Our target is a tyrosine-type recombinase/integrase from an unclassified Clostridium, possibly a single domain of it. The site is mostly helical, with lysines and arginines set among polar and hydrophobic side chains.

Here is the target: MLLRDLLREYIYECEIKKYSPRTIKEYRNNIKLFFNYLEKEYKIITLEQVSHVQIKNYLKYLTNKGCKETYVNGILKSLRGLYKYCEQEEYVNNNPCKRVSWQKEPKVVVNTFMDTEVIKMLLEVNV

And here is our starting minibinder, 77 residues long: SESSSEEEAEAERLLSDAVDVGEDWLREAAASGDEAEAAELRSYALQHARIGWEQFADEVDNEELKERFREAIRRAQ

Predicted complex (target, then binder):
Amino acid sequence: MLLRDLLREYIYECEIKKYSPRTIKEYRNNIKLFFNYLEKEYKIITLEQVSHVQIKNYLKYLTNKGCKETYVNGILKSLRGLYKYCEQEEYVNNNPCKRVSWQKEPKVVVNTFMDTEVIKMLLEVNV
Amino acid sequence: SESSSEEEAEAERLLSDAVDVGEDWLREAAASGDEAEAAELRSYALQHARIGWEQFADEVDNEELKERFREAIRRAQ
Repeated sequence: MLLRDLLREYIYECEIKKYSPRTIKEYRNNIKLFFNYLEKEYKIITLEQVSHVQIKNYLKYLTNKGCKETYVNGILKSLRGLYKYCEQEEYVNNNPCKRVSWQKEPKVVVNTFMDTEVIKMLLEVNV
Repeated sequence: SESSSEEEAEAERLLSDAVDVGEDWLREAAASGDEAEAAELRSYALQHARIGWEQFADEVDNEELKERFREAIRRAQ
């Protein structure tokens, strides 16, 4: 099963279940970025090629790039919803998300200096 | 040429998708009446745009798309 066809199918399922337009948009966007990563890093385009290793590596990649724990957990939430659907449809024998832990969030969620520093690097501010 | 050209076109499409996602969240931030929500959406948009850039920008030779990405980042500040 192609990952792009799975995403389309899962988003249709979310629409049938009456998920809010914002939740659907968030899930579509999060899963699309993960599938883009799989294609670039591993040349993976089918559901059968994805294991818990790819998911863990993606979340680590996001963390190493300075993404906040709340963002990383939002990504994982979307992926858990997708793979729950895959289990229900019997598209997978084992849910790879079961071996992937949530990031521990600080008691006080703060915007880190890391976002500011990344913005400066991308925009070349101070040149 | 055929395989390399297809890979570049694919990377360009994927970068464009990441920029589209970031811009979409920025539109929602601008439409929000709640500043705390708007700030959260801008932060989410920045993180989305940054991840797309990190994944695909080096493989893309499209300066118009890259300038569109940089403009989205400026709007999110």

Every structure and every change in binding here is computed, not measured. Each mutant makes one substitution in the template, meaning the best design so far.

## L46D

We begin in helix 2 with L46D, which is predicted to bind more weakly. The binder's Leu46 rests against the target's Ile119, while the mutant cannot be placed reliably. A charged carboxylate is probably a poor partner for that hydrophobic side chain, and leucine stays.

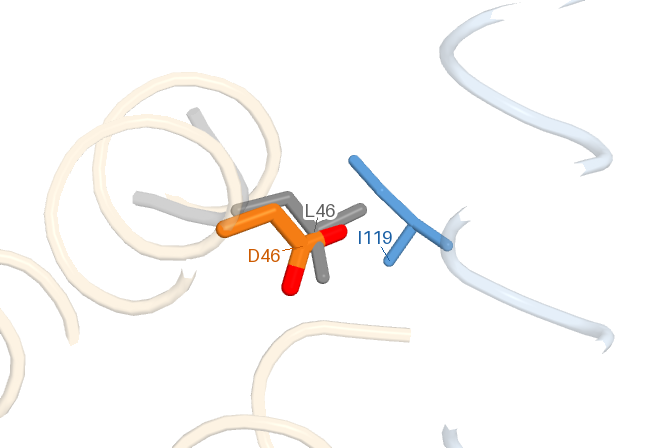
L46D beside the target's Ile119, with the old side chain in gray, the new one in orange and the target in blue. Throughout, dashed lines are the polar contacts of just the one model drawn; some don't hold up in repeat predictions, and the text doesn't count them.

## I51V

I51V leaves predicted binding about the same. Ile51, on helix 2, touches the target's Leu62, Lys65 and Cys67. The smaller valine touches Leu62 and Tyr71, apparently an even trade, so we keep isoleucine.

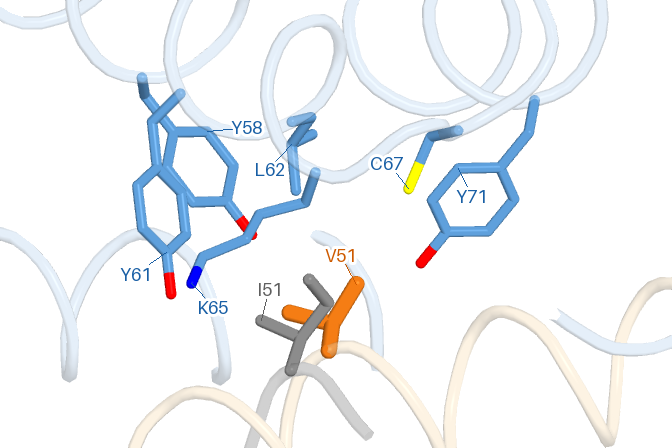
I51V among the target's Leu62, Lys65, Cys67 and Tyr71.

## Q47H

Next comes Q47H, predicted to bind more weakly. Gln47, in helix 2, hydrogen-bonds to the backbone of the target's Lys68 and lies against Tyr71. Histidine yields no trustworthy arrangement, perhaps because its rigid ring cannot reproduce that geometry. We set it aside.

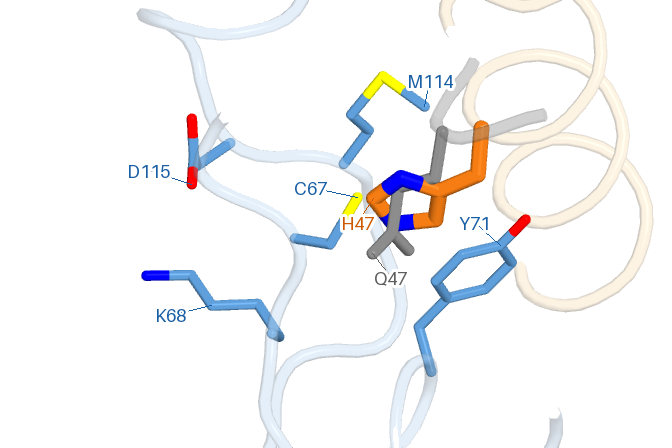
Q47H near the target's Cys67, Lys68 and Tyr71.

## R50L

R50L is also predicted to bind more weakly. The binder's Arg50 hydrogen-bonds to the backbone of the target's Lys65 and leans on both Lys65 and Val118. Leucine's side chain cannot donate that bond, a plausible cause, though the mutant's placement is uncertain. Arginine remains.

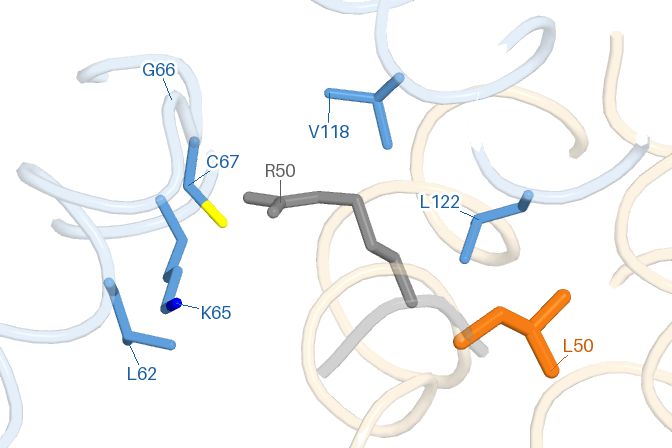
R50L laid onto the earlier design's pose, with the target's Lys65, Val118 and Leu122.

## Q47D

With Q47D, predicted binding is essentially unchanged. Aspartate preserves glutamine's contacts with the target's Lys68 backbone and Tyr71, and adds Cys67. Elsewhere, the binder's Arg50 and Gln77 let go of the target's Val118 and Ile119, respectively. Gains and losses may cancel, and glutamine stays.

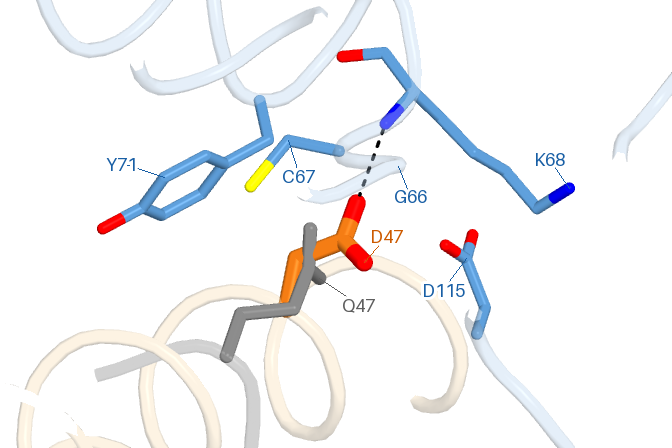
Q47D with the target's Cys67, Lys68 and Tyr71.

## S43A

The S43A mutant is predicted to bind about as tightly as the template, which we retain. Ser43, in helix 2, hydrogen-bonds to the target's Lys68, whereas alanine only grazes Thr112. The binder's His48 also parts from the target's Asn29. Neither lost contact seems essential.

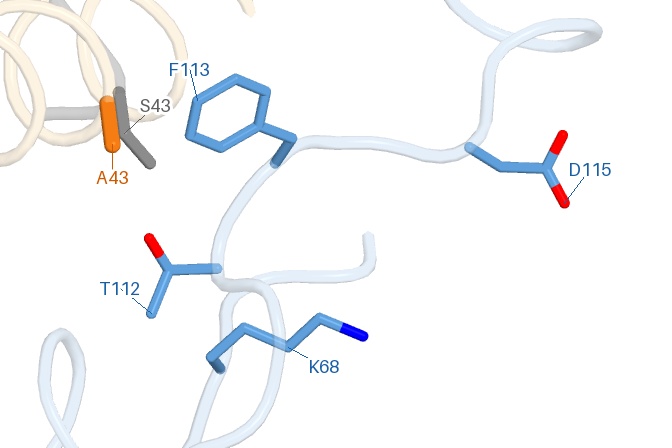
S43A near the target's Lys68 and Thr112.

## Q77E

At the binder's last residue, Q77E makes little difference to predicted binding. Glutamine touches the target's Ile119, but glutamate finds no lasting partner. The binder's Arg50, Trp53 and Arg74 also lose contact with the target's Val118, Leu122 and Leu123, respectively. The contacts don't explain why this costs so little. We keep glutamine.

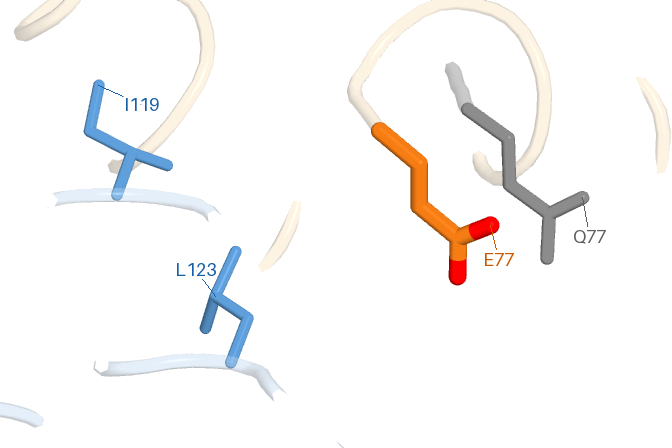
Q77E with the target's Ile119 and Leu123.

## Q55D

Back on helix 2, Q55D is predicted to bind more weakly and is dropped. Gln55 only brushes the target's Leu33, Asn36, Lys40, Tyr58 and Tyr61. The mutant has no dependable placement, but aspartate may be too short to pair its charge with Lys40.

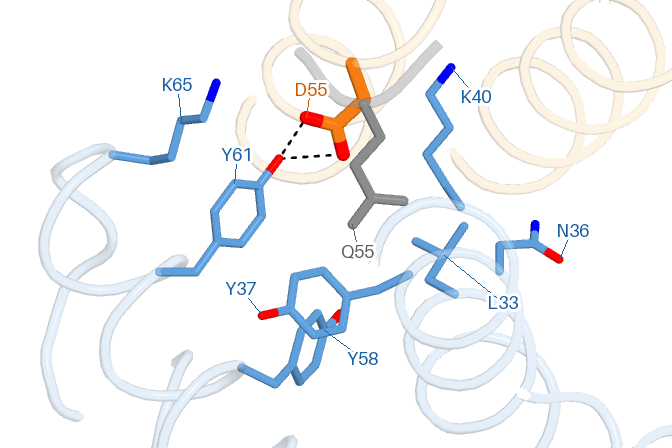
Q55D near the target's Leu33, Asn36 and Lys40.

## F56M

For F56M, predicted binding holds level. The binder's Phe56 lies against the target's Asn36, while flexible methionine just skims Leu33 and Asn36. The binder's Arg74 also loses the target's Leu123. Another large hydrophobic side chain seems acceptable here, though the template keeps phenylalanine.

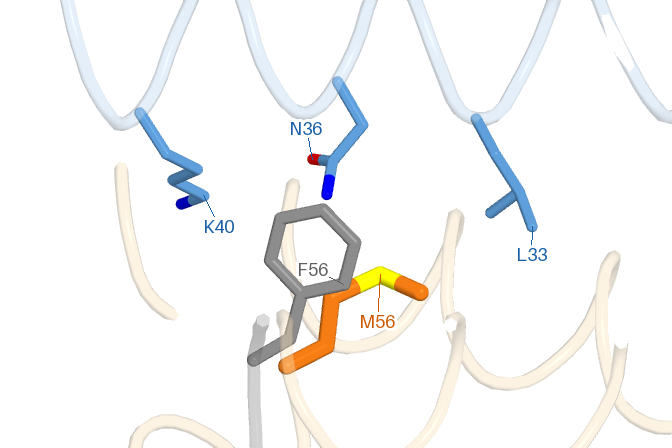
F56M beside the target's Leu33, Asn36 and Lys40.

## Q47R

Q47R is predicted to bind far more weakly. Where glutamine fits against the target's Lys68 and Tyr71, arginine gives no reliable complex. Since aspartate is tolerated and histidine is not, bulk may be the trouble, compounded here by positive charge near a lysine. Glutamine stays.

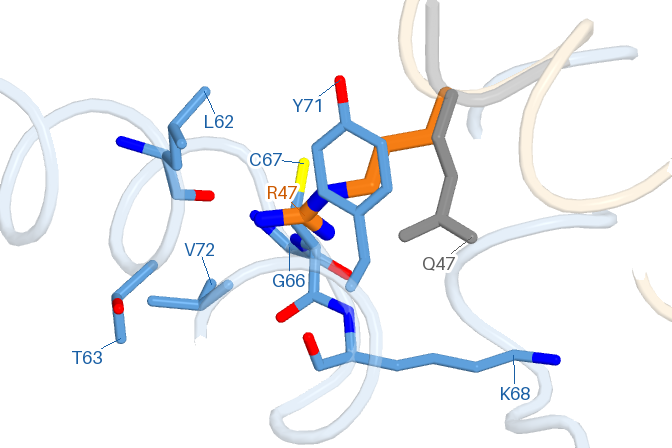
Q47R laid onto the earlier design's pose, with the target's Cys67, Lys68 and Tyr71.

## E40R

E40R, a charge reversal in helix 2, is predicted to bind more tightly. Glu40 scarcely reaches the target's Thr70, and arginine makes no consistent contact in this mutant, so the contacts leave the gain unexplained. We carry E40R into the template.

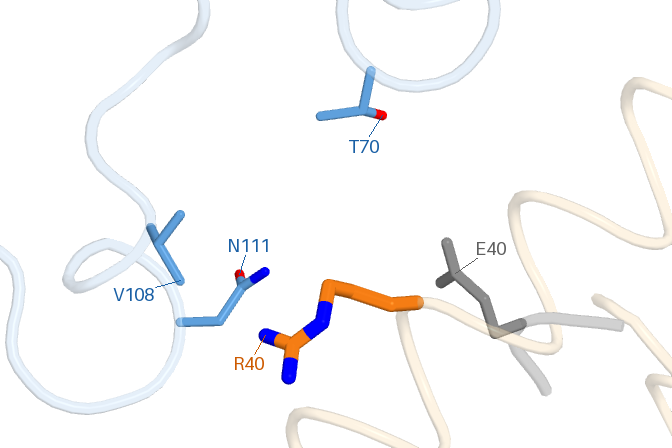
E40R with the target's Thr70, Val108 and Asn111.

## G52N

Now G52N, which is predicted to bind far more tightly. Gly52, in helix 2, hardly meets the target's Leu33, whereas asparagine presses against the target's Asn29 and hydrogen-bonds to it.

The whole binder shifts. Its Leu14 gains packing and a backbone hydrogen bond with Asn29, while its Arg13 approaches the like-charged target residue Arg28. The binder's His48 gives up hydrogen bonds to the target's Asn30 and Tyr71, and its Ile51 leaves Leu62. Holding Asn29 from both helices plausibly outweighs these costs, and replacing glycine may also steady helix 2. G52N joins the template.

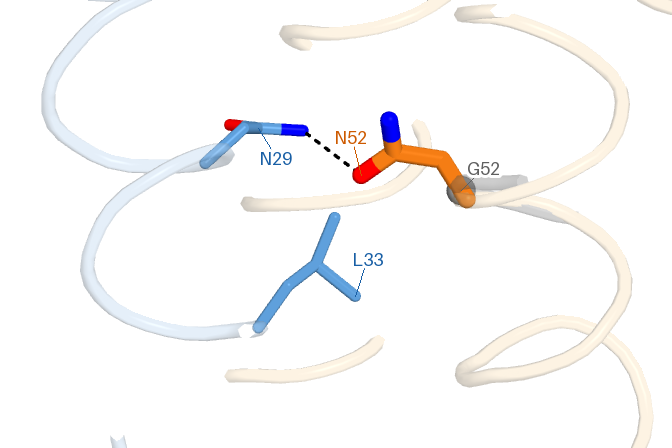
G52N with the target's Asn29 and Leu33, the old binder laid onto the new pose.

## Q55E

Q55E is predicted to bind more tightly. In this template, Gln55 rests on the target's Leu33. Glutamate keeps that contact, adds packing and a hydrogen bond with Asn36, and forms a salt bridge with Lys40. The binder's Asp24 also pairs with the target's Arg22.

Glutamate's extra methylene may supply the reach that aspartate lacks, although Q55D was made in an earlier template. We carry Q55E forward.

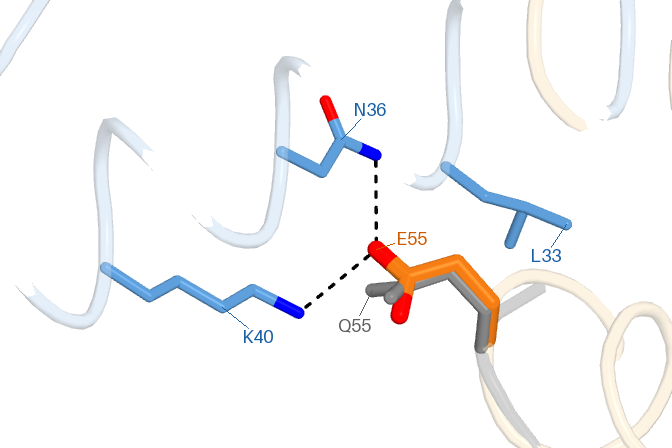
Q55E beside the target's Leu33, Asn36 and Lys40.

## F56N

With F56N, the design is predicted to bind more weakly. Phe56 now sits against the target's Leu33, which asparagine only grazes. The binder's Glu10, Arg13 and Ile51 pick up contacts, but its Leu14 and Ile51 lose the target's Arg28 and Leu33, and its Glu55 loses the hydrogen bond to Asn36. A small polar residue probably covers Leu33 poorly, so phenylalanine remains.

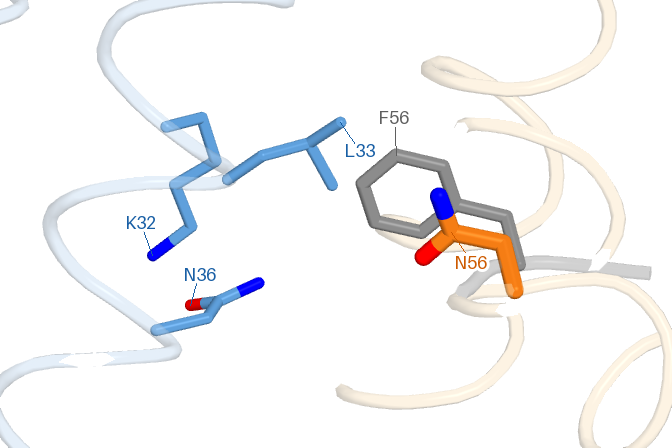
F56N near the target's Lys32, Leu33 and Asn36.

## F56Y

F56Y brings no appreciable change in predicted binding. Tyrosine preserves the ring's contact with the target's Leu33 and adds a hydrogen bond to Asn36, which may merely replace one made with water. The template stands.

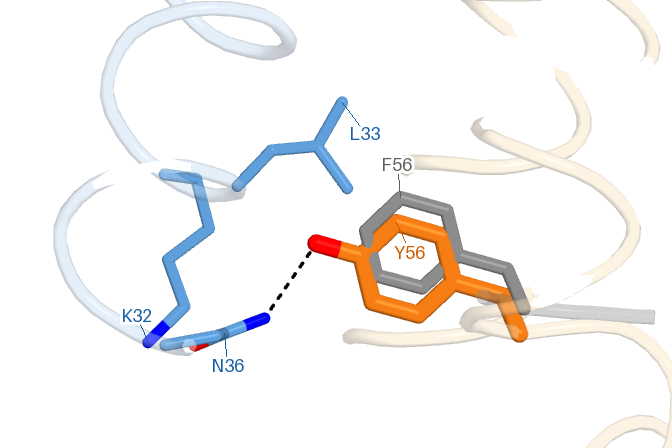
F56Y with the target's Lys32, Leu33 and Asn36.

## A18P

Over in helix 1, A18P is predicted to bind far more weakly. Ala18 lightly touches the target's Asn29; proline sits against it, and the binder shifts. Its Val21 and Ile51 gain the target's Glu26 and Leu62, but its Leu14 loses Arg28 and Asn29, backbone hydrogen bond included. Proline lacks the amide hydrogen a helix relies on and likely distorts this stretch. We keep alanine.

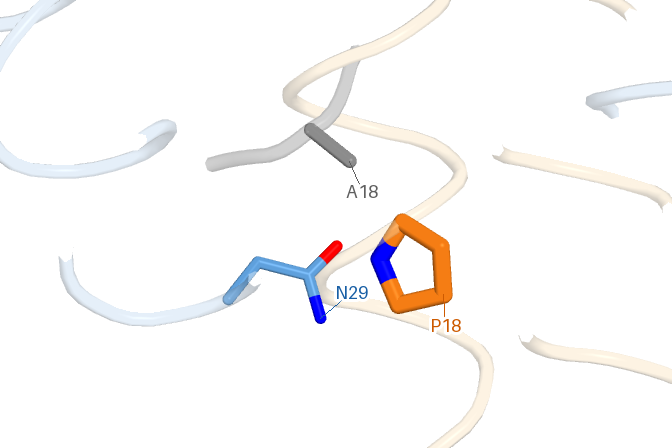
A18P beside the target's Asn29.

## What this target wants

The best design combines E40R, G52N and Q55E. Its modelled interface is confident, and it is predicted to bind far more tightly than the start.

Here is its sequence: SESSSEEEAEAERLLSDAVDVGEDWLREAAASGDEAEAARLRSYALQHARINWEEFADEVDNEELKERFREAIRRAQ

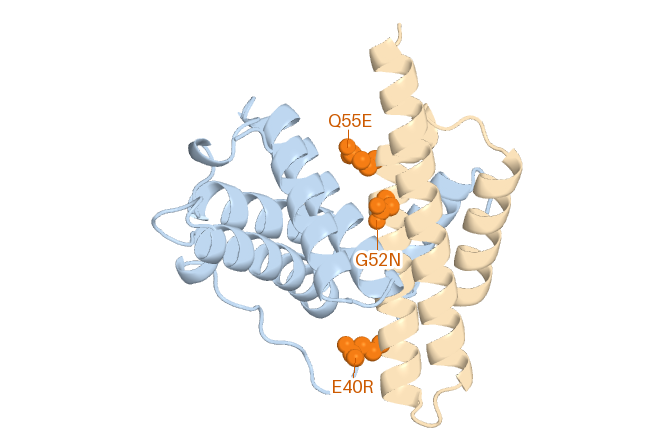
The final complex, with the target in pale blue, the binder in pale orange and the E40R, G52N and Q55E side chains as orange spheres.

The predictions favor an interface built around helix 2: asparagine at 52 to hydrogen-bond with the target's Asn29, and glutamate at 55 to reach Asn36 and Lys40. They favor hydrophobic leucine at 46, glutamine or aspartate at 47, arginine at 50, a branched hydrophobic residue at 51, and a large, mostly nonpolar one at 56. Arg40 helps for unclear reasons, though in the final model it touches the target's Val109.

Around this core, helix 1 offers acidic side chains to the target's Arg22, Lys25, Arg28 and Lys32, while the binder's Trp53 and Ile73 cover the target's Ile119, Leu122 and Leu123. No substitution tests those binder residues directly.

The predictions disfavor aspartate at 46 or 55, histidine or arginine at 47, leucine at 50, asparagine at 56, and proline at 18, within helix 1.